The target was an anaphase-promoting complex subunit 4 WD40 domain-containing protein from Blastocystis, possibly a single domain of it.

Target sequence: MAYHPELPMLAIGRENGNIELWNTEEKWFCESVISGHENLSIRSLVWTNKIDNEEEPIYRYRLFGTGLQGQIFELNLHQLRVEVQSDSYGGPVWMMQRHPHNDTAVCACEDGSLRLFDLSGERVTYLRSIQMCCACAAPHA

Starting minibinder, 73 residues: GSAVEELRRLARELSEALAELPGDDDDMRFVLDALRDLLQRVMDFDPDDDDEYVARAARIIRRIVDSFVRRSH

Co-folded model of the target and the binder:
């Protein structure tokens, strides 16, 4: 699950693959359902950073998900649809977390890798895998 | 079960190892916090969870942390 950065709203991934958007202001109720597939096996949901020039708060942030199918998908908030954006390149994804200051996300993949993705563009872009060693201190891939 | 208990023990051991790593830049802190979050999700496992699922999670977590930290001994 993931709280919206601005609105009293919570995104919840269900076992059936649906993503529910709940109003959490006072009495909790489900405002919207984004229809997914039961095979999505959603493990993580993240909201991006604020999009400039967007007047409606709900659309100021994009919502992304990932899971055990090994894909990164965007939850299209206008059309209420799941849109597959990228493969993880490391198999099933057990956790995805966004950088606190930009739209870089890290995915913990079943092949044992930590992989970085850029969520800021029209399509998700794979950046690199991460390893903590002296040889990896260089700025190259 | 005992699979969940072993997984939680592994997660605590690896969390302690991660706590000793330097987090002196913003990107490194981000990665270390993400790894801590991954390890924390282990505490949400129910003792009644499927043993095969728990074993899969344990294997993946050990693989990720070993690859990242590089145990020297």

The site spanned target strands bearing Arg43, Trp94, Met95, Gln97 and Val106, and loops bearing His99, Glu110 and Ile130 to Ala137. The binder faced it with helices 2 and 3 and nearby loops. All structures and outcomes here were computed, not measured. Each trial modified the incumbent, the best design so far, and was compared with it.

## Trial 1: D33S

Binder Asp33, in helix 2, only grazed target Gln97. With D33S, predicted affinity fell below the starting design's. No reliable pose emerged, and so slight a contact did not explain the loss. The change was dropped.

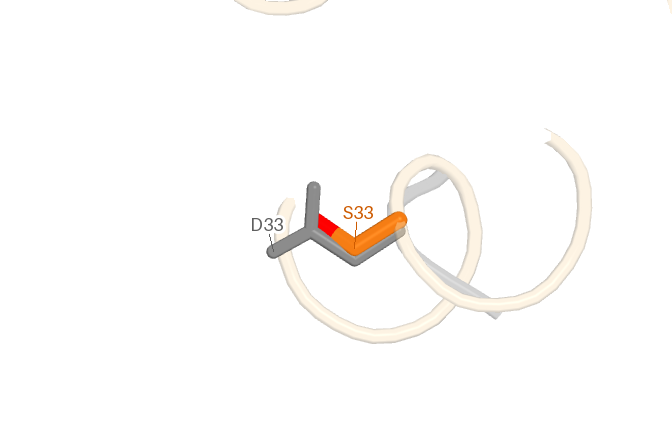
D33S, with no target residue near enough to draw; close-ups show the old side chain in gray, the new one in orange and target residues in blue. Dashes in these pictures mark polar contacts in a single prediction; the description keeps to bonds found in a majority of the models.

## Trial 2: I60M

Binder Ile60, in helix 3, lay against target Trp94 and Glu110. After I60M, the binder showed a predicted gain in affinity, and this became the incumbent. Met60 kept the same partners, while binder Val31 reached target Ile130 and Met132 and binder Ile64 left target Ala108 and Leu114. Flexible, unbranched methionine may have fitted the tryptophan better, letting the helices resettle.

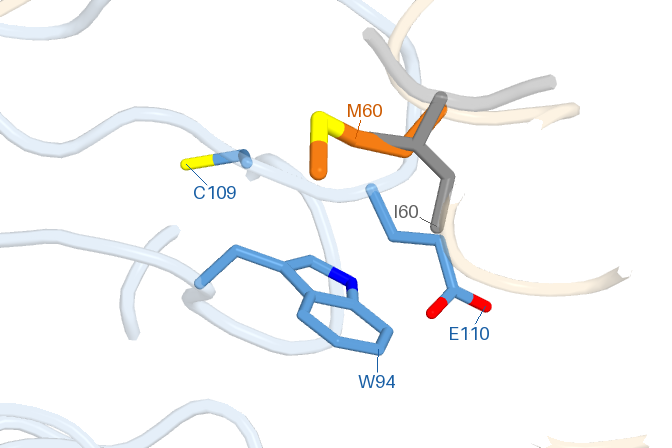
I60M beside target Trp94, Cys109 and Glu110.

## Trial 3: L32K

Binder Leu32, in helix 2, brushed target Met132. Swapping in L32K gave a stronger predicted binder, which was carried forward. Lys32 had no lasting target contact, though binder Ser67 gained a backbone hydrogen bond to target Gln131. Lysine plausibly suited a solvent-facing position, but any benefit appeared indirect.

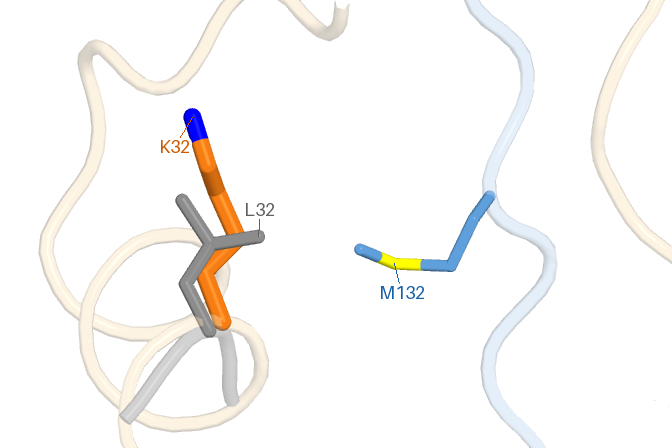
L32K near target Met132.

## Trial 4: R71A

Binder Arg71, in the terminal loop, skimmed target Cys134 and Ala135. With R71A, the modelled complex held as before, and the incumbent stayed. Ala71 made only faint contact with target Gln131 to Cys134, suggesting that the long, charged side chain had added little.

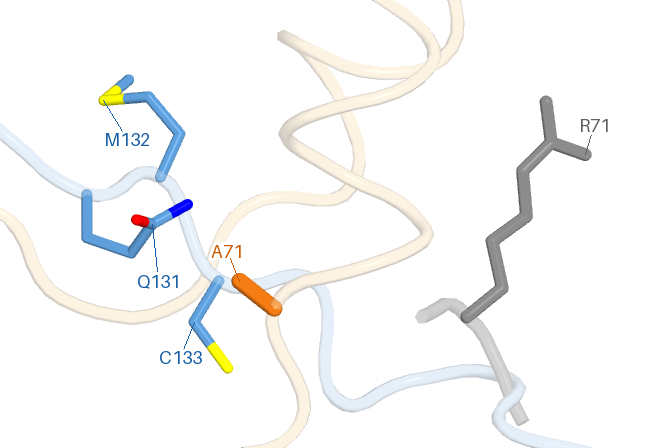
R71A near target Gln131, Met132 and Cys133, with the old binder laid onto the new pose.

## Trial 5: F30E and M60S

Binder Phe30, in helix 2, covered target Gln97, Arg98, His99, Ala105 and Val106, while binder Met60 rested on target Trp94 and Glu110. Under F30E and M60S, predicted affinity diminished sharply, and the pair was discarded. No dependable pose remained. Both helices had probably lost important nonpolar packing, but the changes' shares could not be separated.

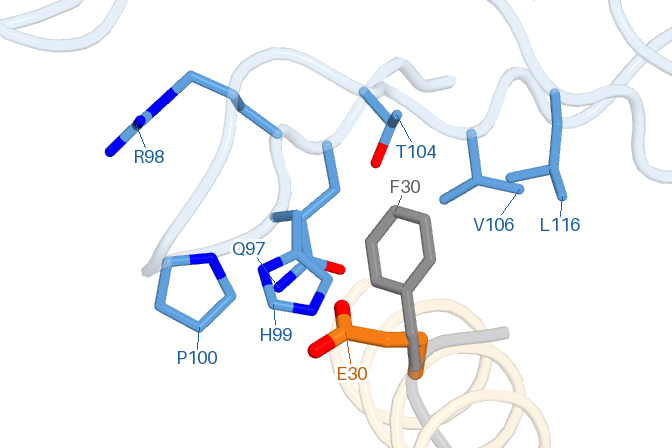
F30E among target Gln97, Arg98, His99 and Val106.

## Trial 6: M28Q

Binder Met28, in helix 2, leaned on target Met132. After M28Q, predicted affinity was on a par with the incumbent's, so the change was not kept. Gln28 held no steady contact, implying that this methionine pairing was dispensable.

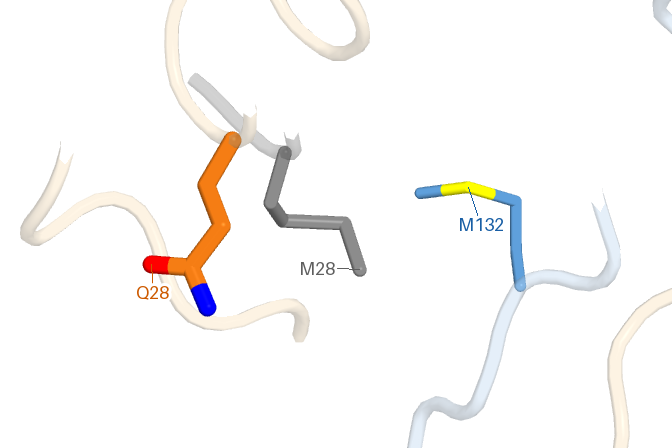
M28Q beside target Met132.

## Trial 7: Y53H

Binder Tyr53, in helix 3, hydrogen-bonded to target Arg43 and touched target Leu68 and Trp94. With Y53H swapped in, the design was expected to bind much like the incumbent, which stood. His53 retained only the Trp94 contact, so a smaller ring against the tryptophan apparently sufficed.

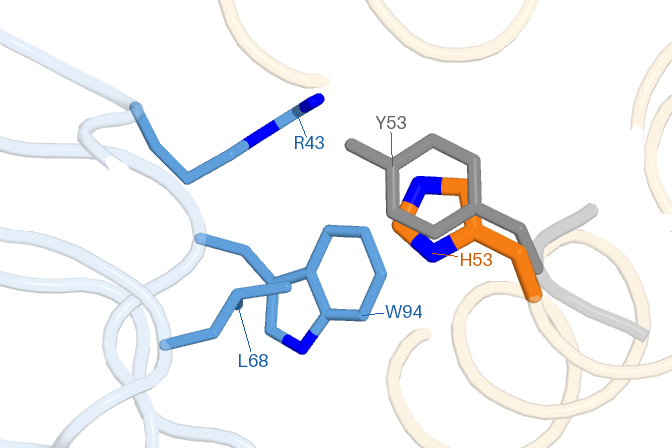
Y53H with target Arg43, Leu68 and Trp94.

## Trial 8: V31E

Binder Val31, in helix 2, sat against target Met132. Owing to V31E, the modelled complex weakened greatly, and valine was retained. Glu31 pressed on target Ile130 and Met132, while binder Met28 lost Met132 and binder Phe30 lost target Ala105. The likely cost was burying a carboxylate on a greasy patch with no compensating charge.

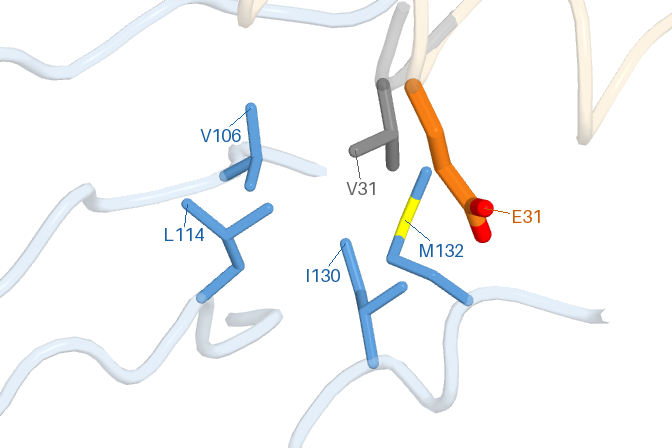
V31E facing target Val106, Leu114, Ile130 and Met132.

## Trial 9: P22G

Binder Pro22, in the loop before helix 2, touched target Cys134. Predicted affinity was retained with P22G, leaving the incumbent in place. Gly22 made no persistent contact, so neither the ring's packing nor its rigidity seemed necessary.

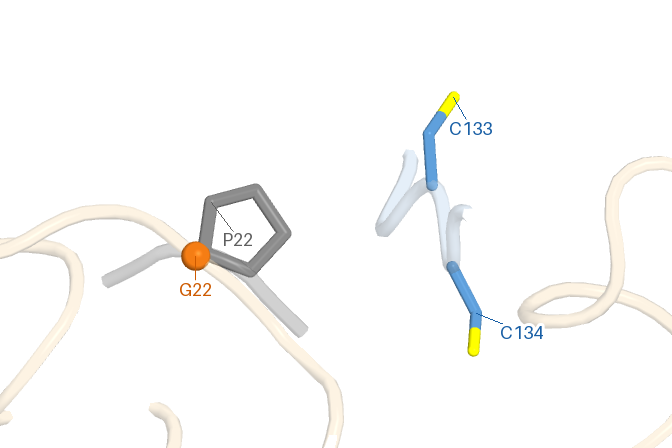
P22G near target Cys133 and Cys134.

## Trial 10: L21R and S67Q

Binder Leu21, in the same loop, contacted target Met132 and Cys134; binder Ser67, in helix 3, had a backbone hydrogen bond to target Gln131. After L21R and S67Q, the binder showed parity in predicted affinity, and neither was adopted. Arg21 kept only Cys134, while Gln67 hydrogen-bonded to the backbone of target Asp111 and lay against target Gly112. Either both positions were tolerant or the effects cancelled.

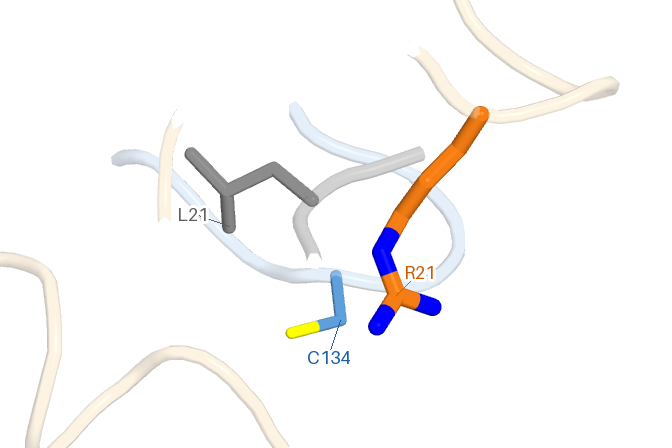
L21R beside target Cys134, with the old binder superimposed on the new pose.

## Trial 11: A57L

Binder Ala57, in helix 3, abutted target Trp94. Swapping in A57L left predicted binding about level, and the incumbent remained. Leu57 also met Trp94, and binder Met28 and Val31 gained nonpolar contacts, but binder Arg41 lost its hydrogen bonds to target Arg43 and Ser44. The added bulk seemed to trade contacts without net benefit.

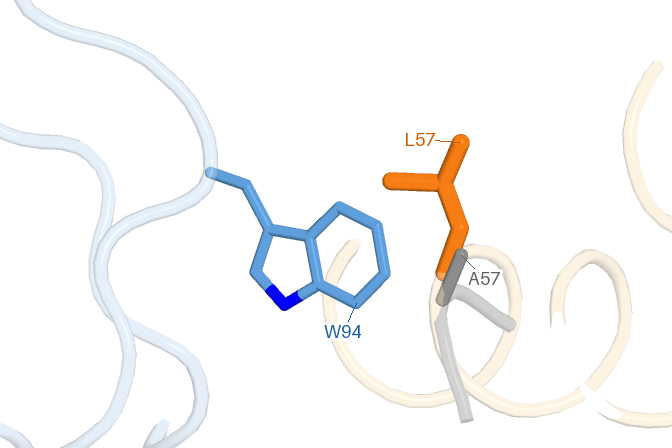
A57L against target Trp94.

## Trial 12: V69E

Binder Val69, in the terminal loop, lightly touched target Met132 and Cys134. With V69E, the complex was predicted to hold as before, and the change was set aside. Glu69 just reached target Cys133. Unlike at binder position 31, the carboxylate could probably stay in water.

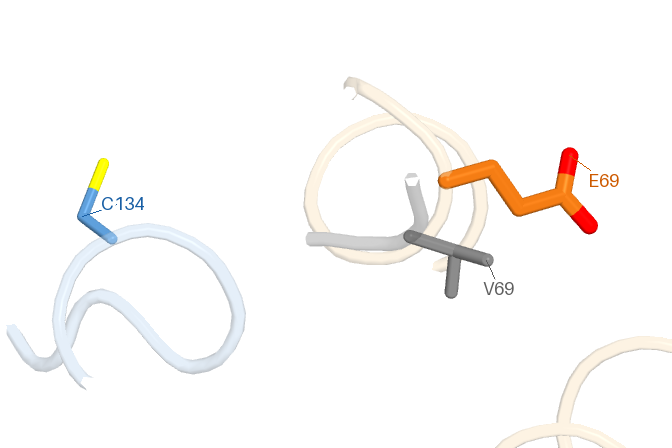
V69E near target Cys134.

## Trial 13: R56N

Binder Arg56, in helix 3, lay along target Trp94 and Glu110 and formed a salt bridge with the latter. Predicted affinity dropped steeply with R56N, so arginine stayed. Asn56 still touched Trp94, but the salt bridge vanished and the pose shifted. Short, neutral asparagine could supply neither the reach nor the charge that probably held this helix in position.

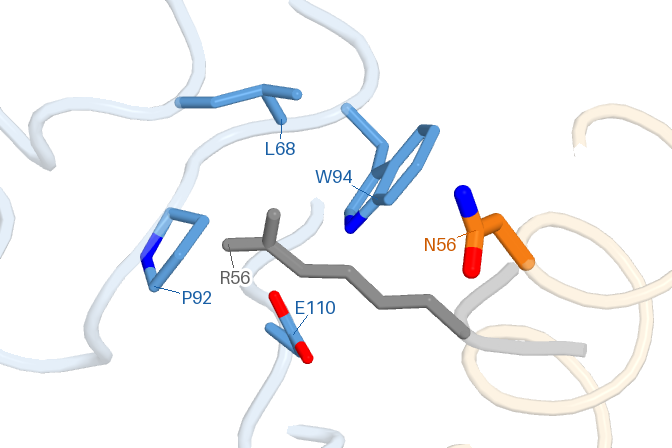
R56N with target Leu68, Pro92, Trp94 and Glu110.

## Trial 14: R41P

Binder Arg41, in helix 2, hydrogen-bonded to target Ser44 and the backbone of target Arg43. After R41P, the binder showed a large predicted loss in affinity, and the change was rejected. Pro41 had no stable target contact. Since A57L had shed the same hydrogen bonds without a net penalty, proline's disruption of the helix may have mattered more than their loss.

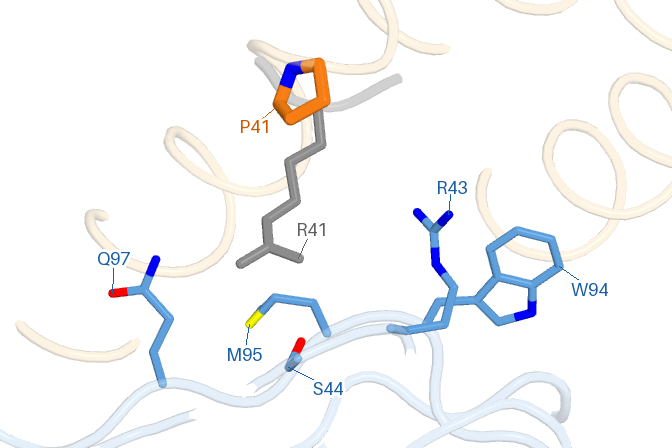
R41P near target Arg43, Ser44 and Met95.

## Trial 15: F30S

Binder Phe30 spanned target Gln97 to His99, Ala105 and Val106. Swapping in F30S alone produced a far weaker predicted binder, which was not pursued. Ser30 reached only His99, and binder Asp37 lost its hydrogen bond to target Gln97. Serine evidently could not fill the ring's space, suggesting that losing Phe30 might have been enough to explain trial 5.

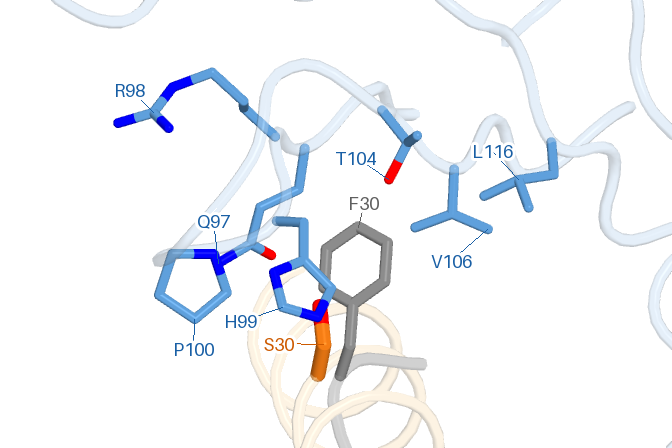
F30S among target Gln97, Arg98, His99 and Val106.

## Trial 16: V31A and A34V

In helix 2, binder Val31 touched target Met132, and binder Ala34 touched target Met95 and Gln97. Owing to V31A and A34V together, the modelled complex strengthened, giving a new incumbent. Ala31 met target Ile130 as well as Met132, Val34 added target Val106, and binder Phe30 extended to target Thr104 and Leu116. Shifting nonpolar bulk one turn along the helix may have seated it more snugly, though neither change was tested alone.

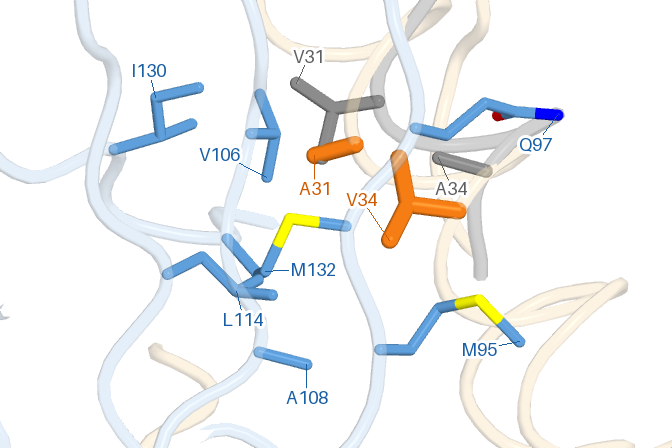
A34V and V31A facing target Met95, Gln97, Val106, Ile130 and Met132.

## Trial 17: L21N

Binder Leu21 now lay across target Met132, Cys133 and Cys134. Predicted affinity held steady with L21N, and the incumbent was kept. Asn21 lost those contacts, and binder Val69 lost its backbone hydrogen bond to target Met132. As in trial 10, this loop position appeared peripheral.

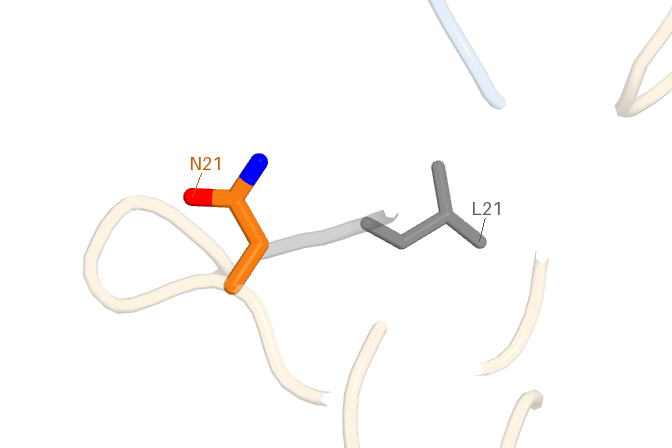
L21N, with the old binder laid onto the new pose and no target residue close enough to draw.

## Trial 18: L38F and M60L

Binder Leu38, in helix 2, contacted target Trp94 and Met95; binder Met60 contacted target Trp94 and Glu110. After L38F and M60L, predicted affinity fell, and both were dropped. The new residues kept the same partners, but binder Ser67 and Val69 lost hydrogen bonds to the target backbone. A bulkier ring or a branched side chain may have fitted less well around Trp94; which mattered was unresolved.

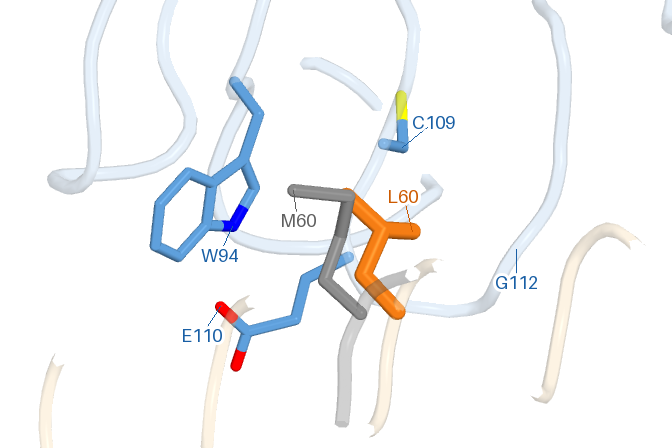
M60L beside target Trp94, Glu110 and Gly112.

## Trial 19: R63N and R71A

Binder Arg63, in helix 3, hydrogen-bonded to the backbone of target Glu110 and touched target Asp111; binder Arg71 lay on target Ala135 and Ala137. With R63N and R71A swapped in, the design was predicted to bind like the incumbent, which stayed. Asn63 preserved both interactions, and Ala71 touched target Cys133. A neutral hydrogen-bond donor seemed adequate at position 63.

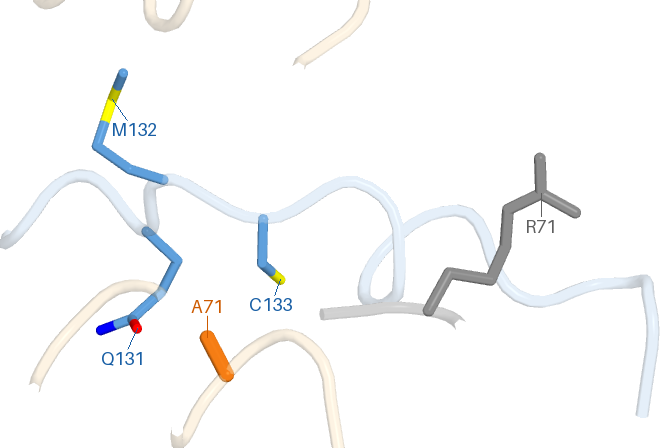
R71A near target Gln131, Met132 and Cys133, with the old binder overlaid on the new pose.

## The resulting design

The best design came from trial 16 and carried V31A, L32K, A34V and I60M. It was predicted to bind far better than the start, with a confidently modelled interface.

Final sequence: GSAVEELRRLARELSEALAELPGDDDDMRFAKDVLRDLLQRVMDFDPDDDDEYVARAARMIRRIVDSFVRRSH

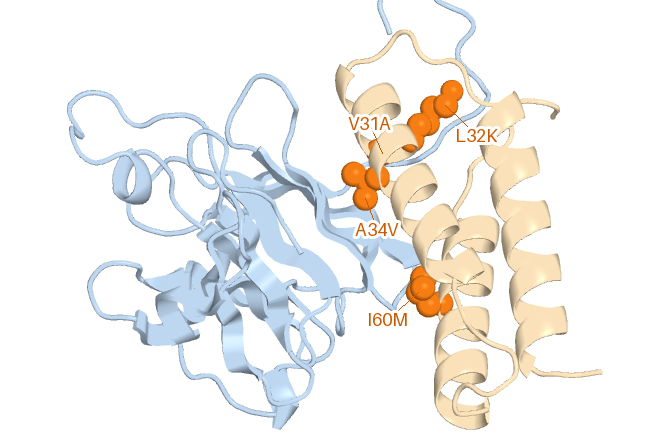
The whole final complex, with the target pale blue, the binder pale orange and side chains that differ from the start as orange spheres.

## What the target wanted

On binder helix 2, the predictions favored a large aromatic at position 30, against target Gln97 to His99 and Val106, and compact nonpolar residues at 31 and 34, best as alanine and valine together. On helix 3, they favored a long cation at 56 for target Glu110 and methionine at 60 against target Trp94. Lysine was preferred to leucine at 32, and Asp33 was worth keeping for reasons the contacts left unclear.

Binder positions 21, 22, 28, 53, 57, 63, 67, 69 and 71 tolerated the replacements tried, some only tested in pairs. The predictions argued against a small polar residue at 30, an acid at 31, a short neutral residue at 56, proline in place of Arg41, and phenylalanine at 38 combined with leucine at 60.